# Editing a minibinder against a Candidatus Kinetoplastibacterium cell wall-associated hydrolase

Target, the hydrolase: MKKNILLTIFVLINIASCCIHEKPTSFKQNFQQIDLRQKIKKINSNNKNKRSILFVMEALKQLNRPYKHGGHSPQTGFDCSGLIVYCAKNSLNISIPRVTKDIIKLGKNINRKKLQPGDLIFFQINSKNQIHVGIYFIDELFIHAPTTGKKVRIDNINNPYWKKHYKTAKRIIY

Starting minibinder: DEEEDEEDEDEDMVLMMEFLIDQVREMRKSGKPLTMKNFIEQIRKYFDEVIPNDPRLQRIAKKFLKEMEKQYKESQ

The two are predicted to dock like this:
């Protein structure tokens, strides 16, 4: 009786351990192979990368906030440029112009294939009056306040609508 | 000393960004939509399963998760 109980507990413990070891090993190995200390040292030696990450992280905190025309705070909600203005001020203490037509004049032109986190992406929604702006994240994804009735969200540049309207990208964080 | 505290907080945010990038890639691989709800669930799952032995990353992830959950409730 005691031997059977101990064997059962031992088998259950080993099964749970095997299940833990059999969980997505490739993900754990990839994460562990990414040396966090090496990334911290690289970031401490490259102030630009740190500032870009802080800016994107601030935008991610605004996910699900409502779109509000003229909005530029979490309390009121955001329009597309208001999100940029808030995140730049709140994360980096940088003041940028309130309207998208002035923001697009800032910074360096960035080739779409060289986008990095924190780059601003601009879409021409109509020929004269509607330039839309978002914050590039990773993997063709960007964070933005899309339009009335919607919420701050992540979209994909390769979505046919956004791809069709893609205009340019600007890097404003050095 | 306050400058050192701010730099430590900035480093914590950088670590969280790398973690979030890994989670976003995992969510896309599994076909999960990138909604705030799914982000919270994904971070919580990873926190419970993978980060038990890294107290700094646990503290960073817990703090960020708390902020996201608060903002999600406020956006309802």
């Amino acid at each position: 009786m005691k031997k059977n109980i101990l064997l059962t507990i031992f088998v259950l413990i080993n099964i749970a351990s095997c299940c833990i070891h059999e969980k997505p090993t490739s993900f754990k190995q990839n994460f562990q192979q990414i040396d966090l200390r090496q990334k911290i040292k690289k970031i401490n030696s490259n102030n630009k990368n740190k500032r870009s990450i802080l800016f994107v992280m601030e935008a991610l905190k605004q996910l699900n906030r409502p779109y509000k025309h003229g909005g530029h705070s979490p309390q009121t909600g955001f329009d597309c440029s208001g999100l940029i203005v808030y995140c730049a001020k709140n994360s980096l203490n940088i003041s940028i112009p309130r309207v998208t037509k002035d923001i697009i004049k800032l910074g360096k032109n960035i080739n779409r294939k060289k986008l990095q986190p924190g780059d601003l992406i601009f879409f021409q929604i109509n020929s004269k009056n509607q330039i839309h702006v978002g914050i590039y994240f990773i993997d063709e994804l960007f964070i933005h306040a899309p339009t009335t009735g919607k919420k701050v969200r992540i979209d994909n540049i390769n979505n046919p609508y956004w791809k069709k309207h893609y205009k340019t990208a600007k890097r404003i964080i050095y | 000393d306050e400058e050192e505290d701010e730099e430590d907080e900035d480093e914590d945010m950088v670590l969280m960004m790398e973690f979030l990038i890994d989670q976003v890639r995992e969510m896309r691989k599994s076909g999960k939509p990138l909604t705030m709800k799914n982000f919270i669930e994904q971070i919580r799952k990873y926190f419970d399963e993978v980060i038990p032995n890294d107290p700094r990353l646990q503290r960073i992830a817990k703090k960020f998760l708390k902020e996201m959950e608060k903002q999600y409730k406020e956006s309802q």

All structures and binding effects described here were computed, not measured.

## Trial 1: valine 24 to glycine, glutamine 71 to arginine

The Gly24/Arg71 variant was predicted to bind far less strongly than the parent sequence, here the starting design. Binder Val24 had rested against target Phe137, and binder Gln71 had hydrogen-bonded to the backbone of target Lys61. The variant could not be placed reliably. Glycine removes a hydrophobic side chain and weakens helices, while arginine adds positive charge near target Lys61 and Arg65, so either could have been responsible.

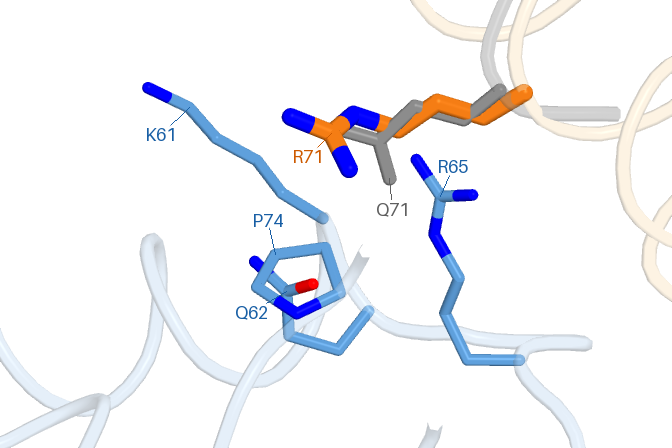
Glutamine 71 to arginine, overlaid on the parent pose near target Lys61 and Arg65, with the old side chain gray, the new one orange and target residues blue. These views use one predicted model apiece and draw its polar contacts as dashes; the text goes by what most predictions agree on, which may be fewer bonds.

## Trial 2: arginine 25 to glutamate, phenylalanine 39 to tryptophan

With Glu25 and Trp39, predicted binding was much lower, and no dependable pose emerged. Binder Arg25 had formed a salt bridge with target Asp139, which glutamate would be expected to repel. Tryptophan may also have been too bulky where binder Phe39 had met target Leu63.

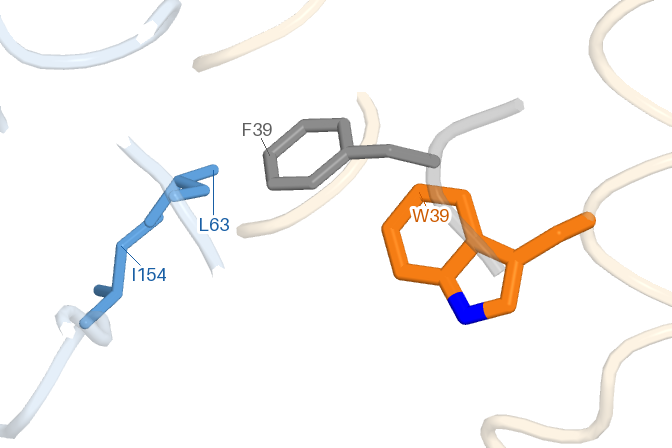
Phenylalanine 39 to tryptophan, overlaid on the parent pose near target Leu63 and Ile154.

## Trial 3: aspartate 22 to arginine, phenylalanine 39 to glutamate, glutamate 67 to aspartate

The Arg22/Glu39/Asp67 variant was expected to bind far less strongly, and its placement was uncertain. Binder Asp22 had lacked a steady target partner. The other edits put a charge where a ring had covered target Leu63 and shortened the acid that had paired with target Lys61, both plausible costs.

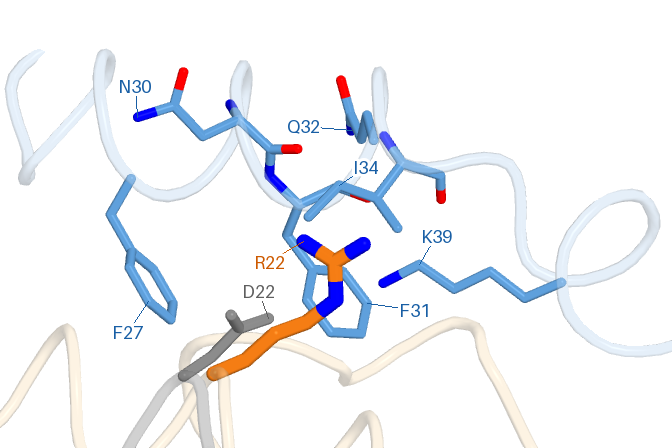
Aspartate 22 to arginine, overlaid on the parent pose near target Phe31, Gln32 and Lys39.

## Trial 4: glutamate 11 to histidine, valine 24 to tryptophan

Assessed for target binding, the His11/Trp24 variant was computed to fall far below the parent sequence. Binder Glu11 had touched target Ile40. With no trustworthy pose, one can only infer that tryptophan might have crowded the space valine had filled beside target Phe137.

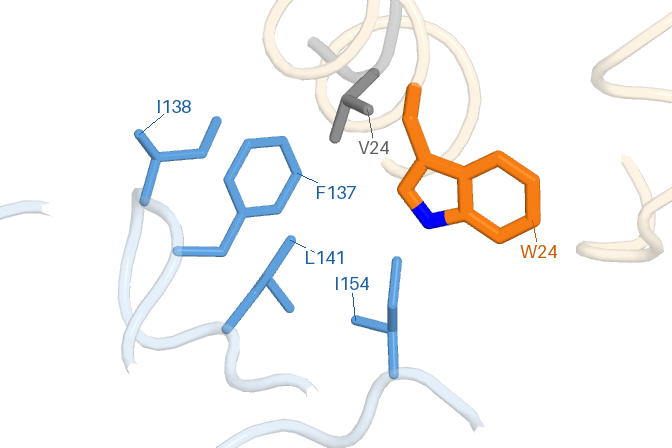
Valine 24 to tryptophan, overlaid on the parent pose near target Phe137, Ile138 and Leu141.

## Trial 5: glutamate 7 to glycine, valine 24 to leucine, glutamate 26 to lysine

Introducing Gly7, Leu24 and Lys26 was predicted to be very detrimental to binding, and left the pose unresolved. Of the replaced binder residues, only Val24 had steadily contacted the target. Leucine's different shape may have fitted poorly, though a glycine in the first helix could also have mattered.

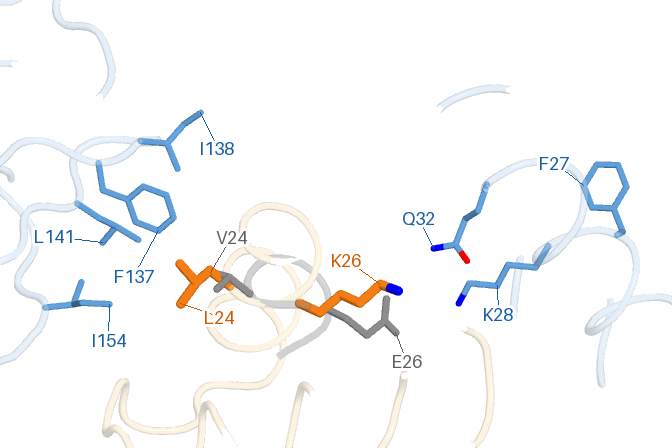
Valine 24 to leucine and glutamate 26 to lysine, with target Phe27, Lys28, Phe137 and Ile138.

## Trial 6: tyrosine 46 to phenylalanine, glutamate 49 to alanine

For Phe46 with Ala49, modelled binding dropped sharply, with no reliable placement. Neither original residue, both in the binder's second helix, had a steady target contact, so the contacts did not explain the loss.

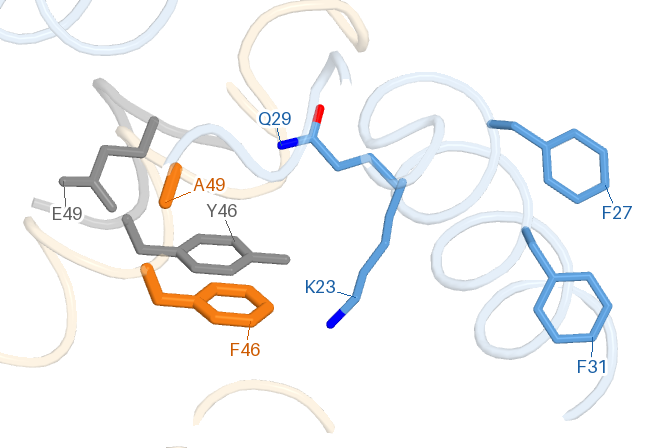
Tyrosine 46 to phenylalanine and glutamate 49 to alanine, with target Phe27, Gln29 and Phe31.

## Trial 7: leucine 15 to tyrosine, phenylalanine 39 to alanine

The Tyr15/Ala39 variant was predicted to bind much more weakly, and its pose was doubtful. Binder Leu15 had nestled against target Leu36 and Ile40, where tyrosine may have been too large. Alanine would have removed most of the binder's side chain beside target Leu63. The parent sequence remained the starting design.

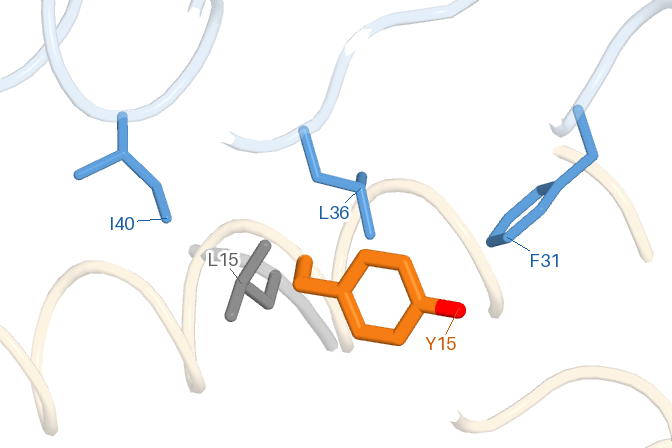
Leucine 15 to tyrosine, overlaid on the parent pose near target Phe31, Leu36 and Ile40.

## Trial 8: methionine 17 to phenylalanine, lysine 29 to arginine

In predicted binding, the Phe17/Arg29 variant surpassed the parent sequence. Binder Phe17 kept methionine's contacts with target Ile53, Val56, Met57 and Phe137, and also reached Pro117. A rigid ring plausibly filled this hydrophobic patch better, although the edit was not tested alone. Binder position 29 had no steady target contact before or after. Both edits were carried forward.

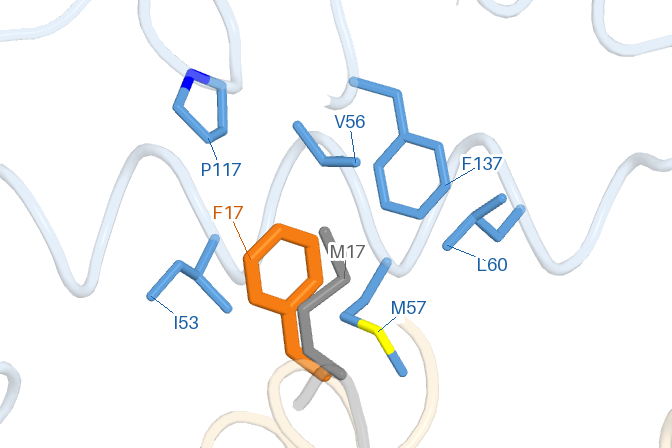
Methionine 17 to phenylalanine among target Ile53, Val56, Met57, Pro117 and Phe137.

## Trial 9: methionine 16 to lysine, valine 24 to isoleucine

The Lys16/Ile24 pair was computed to be highly detrimental to binding and was dropped. Binder Lys16 lay against target Met57, which methionine had only grazed, and binder Ile24 still met target Phe137, but the pose shifted. A charge beside a nonpolar surface, or extra bulk at position 24, may have displaced the helix.

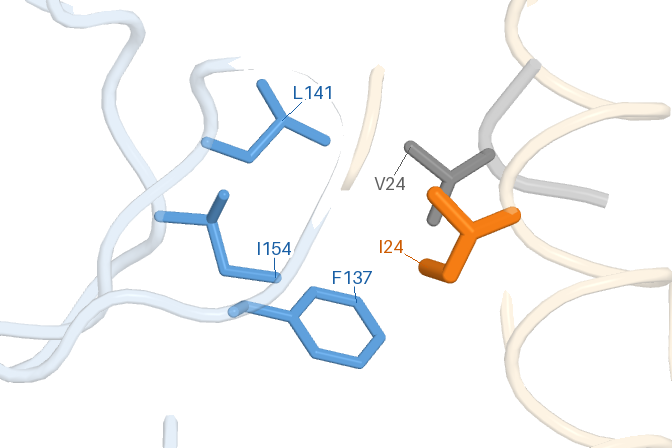
Valine 24 to isoleucine near target Phe137, Leu141 and Ile154.

## Trial 10: isoleucine 21 to methionine, glutamine 71 to leucine

For Met21 with Leu71, predicted binding held steady. Binder Met21 retained isoleucine's contact with target Ile138. Binder Leu71 gave up a hydrogen bond to target Arg65 and leaned against target Lys61, perhaps an even trade. Neither edit was kept.

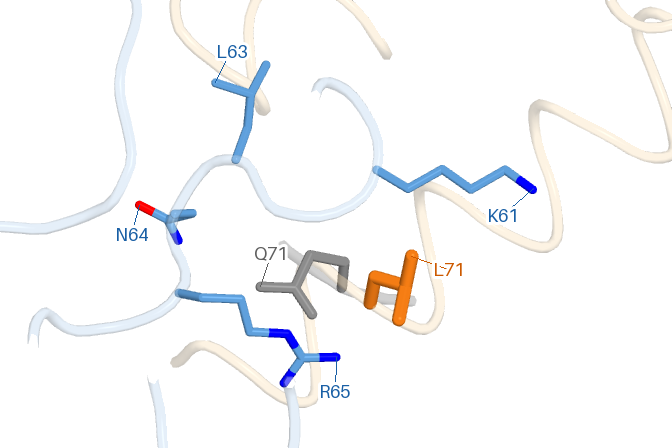
Glutamine 71 to leucine near target Lys61, Asn64 and Arg65.

## Trial 11: tyrosine 46 to tryptophan, glutamate 49 to glycine

The Trp46/Gly49 variant was predicted to bind more strongly and became the parent sequence. Where neither old residue had a steady contact, binder Trp46 reached target Leu36 and binder Gly49 made a backbone hydrogen bond with target Gln29. The larger ring and flexible glycine may have allowed a closer approach. Phenylalanine and alanine had fared very differently here, though in an earlier parent.

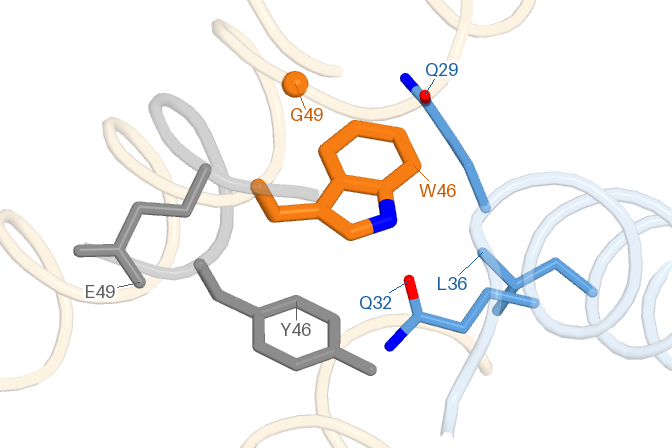
Tyrosine 46 to tryptophan and glutamate 49 to glycine, with target Gln29, Gln32 and Leu36.

## Trial 12: methionine 13 to arginine, serine 30 to lysine, valine 50 to leucine

The Arg13/Lys30/Leu50 variant was computed to bind more strongly than the parent sequence, and all three edits were kept. Their own contacts did not explain this. Binder Arg13 stayed against target Leu54 but lost Met57 and approached the like-charged Lys61. Binder Lys30 had no steady partner, and Leu50 only brushed target Gln32. The gain may have arisen elsewhere: binder Leu15 reached target Ile43, and binder Glu18 formed a salt bridge with target Lys42.

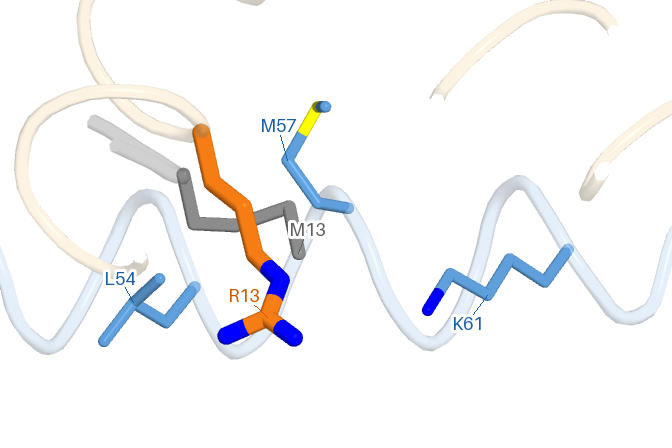
Methionine 13 to arginine near target Leu54, Met57 and Lys61.

## Trial 13: glutamate 18 to phenylalanine, phenylalanine 19 to leucine

Introducing Phe18 and Leu19 was predicted to be detrimental to binding, and neither was retained. Binder Phe18 gained target Leu36 and Ile53 but forfeited the salt bridge to Lys42. Target Lys39 lost both its contact with binder position 19 and its salt bridge to binder Asp22. Added hydrophobic contact apparently did not repay these losses.

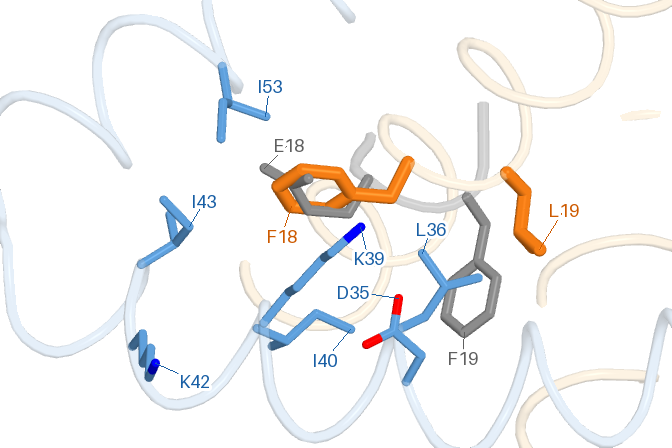
Glutamate 18 to phenylalanine and phenylalanine 19 to leucine, with target Leu36, Lys39, Lys42 and Ile43.

## Trial 14: isoleucine 51 to methionine, glutamate 67 to aspartate

With Met51 and Asp67, predicted binding was far lower, and the parent sequence stood. Ile51, in a binder loop, had touched target Lys28 and Gln29 and made a backbone hydrogen bond with Gln32. Binder Glu67 had lain along target Lys61. Neither replacement held a steady contact, suggesting that isoleucine's branched shape, glutamate's reach, or both mattered.

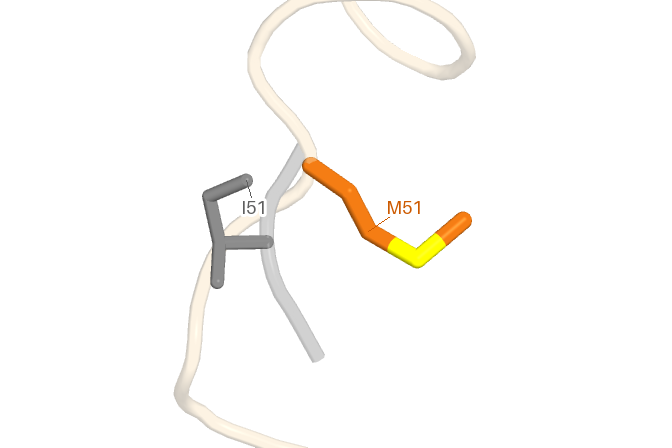
Isoleucine 51 to methionine, with the old binder overlaid on the new pose and no target residue close enough to draw.

## Trial 15: glutamate 18 to tryptophan, methionine 36 to isoleucine

The Trp18/Ile36 variant was expected to bind less strongly and was set aside. Binder Trp18 gained target Leu36 but, like phenylalanine, lost the Lys42 salt bridge. Binder Ile36 kept target Asn64 but no longer reached Leu63, and the pose shifted. Both aromatic substitutions at position 18 thus pointed toward a preference for the acid, though neither was isolated.

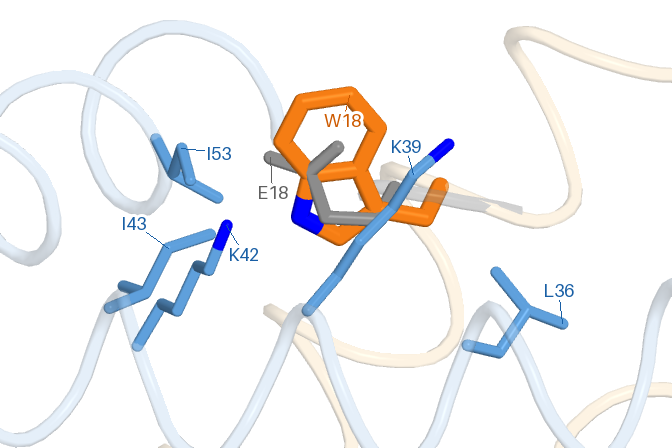
Glutamate 18 to tryptophan near target Leu36, Lys39, Lys42 and Ile43.

## Trial 16: aspartate 10 to glutamate, aspartate 22 to glycine, arginine 56 to tyrosine

In modelled binding, the Glu10/Gly22/Tyr56 variant fell far short of the parent sequence and was discarded. Binder Glu10 added a salt bridge to target Lys50, but Gly22 lost the one to target Lys39, and binder position 56 still had no steady partner. The pose shifted and other contacts along the first helix disappeared, possibly because glycine loosened it.

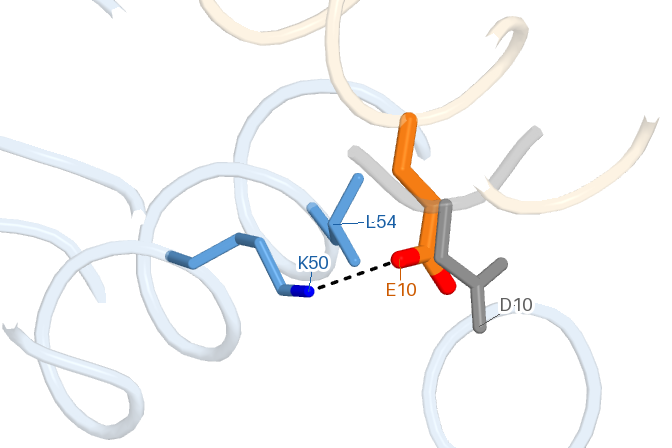
Aspartate 10 to glutamate near target Lys50 and Leu54.

## The final design and what the target wants

The best design came from trial 12, included the edits from trials 8 and 11, and was predicted to bind far better than the start.

Final minibinder: DEEEDEEDEDEDRVLMFEFLIDQVREMRRKGKPLTMKNFIEQIRKWFDGLIPNDPRLQRIAKKFLKEMEKQYKESQ

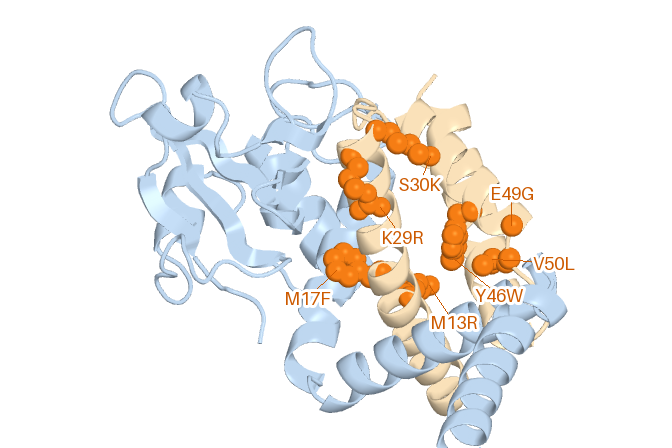
The final complex, with the target pale blue, the binder pale orange and side chains that differ from the start as orange spheres.

The predictions favored a well-fitted hydrophobic face on the binder's first helix: Val14 and Leu15 against target Ile43 and its neighbors, aromatic Phe17 in the patch around target Met57 and Phe137, and compact Val24 beside target Phe137 and Ile138. Around that face they favored complementary charges, with binder Glu18 and Asp22 facing target Lys42 and Lys39, and binder Arg25 facing target Asp139.

Beyond that helix, they favored nonpolar binder Met36 and Phe39 over target Leu63, long Glu67 beside target Lys61, and Gly49 and Ile51 along target Lys28 to Gln32. Binder Trp46 arrived with Gly49, but its own contact did not persist in the final model.

The predictions argued against replacing binder Val24 or Phe39, shortening Glu67, trading salt bridges for aromatic bulk, and placing glycine in the first helix. Because every edit came with others, these preferences remain inferences.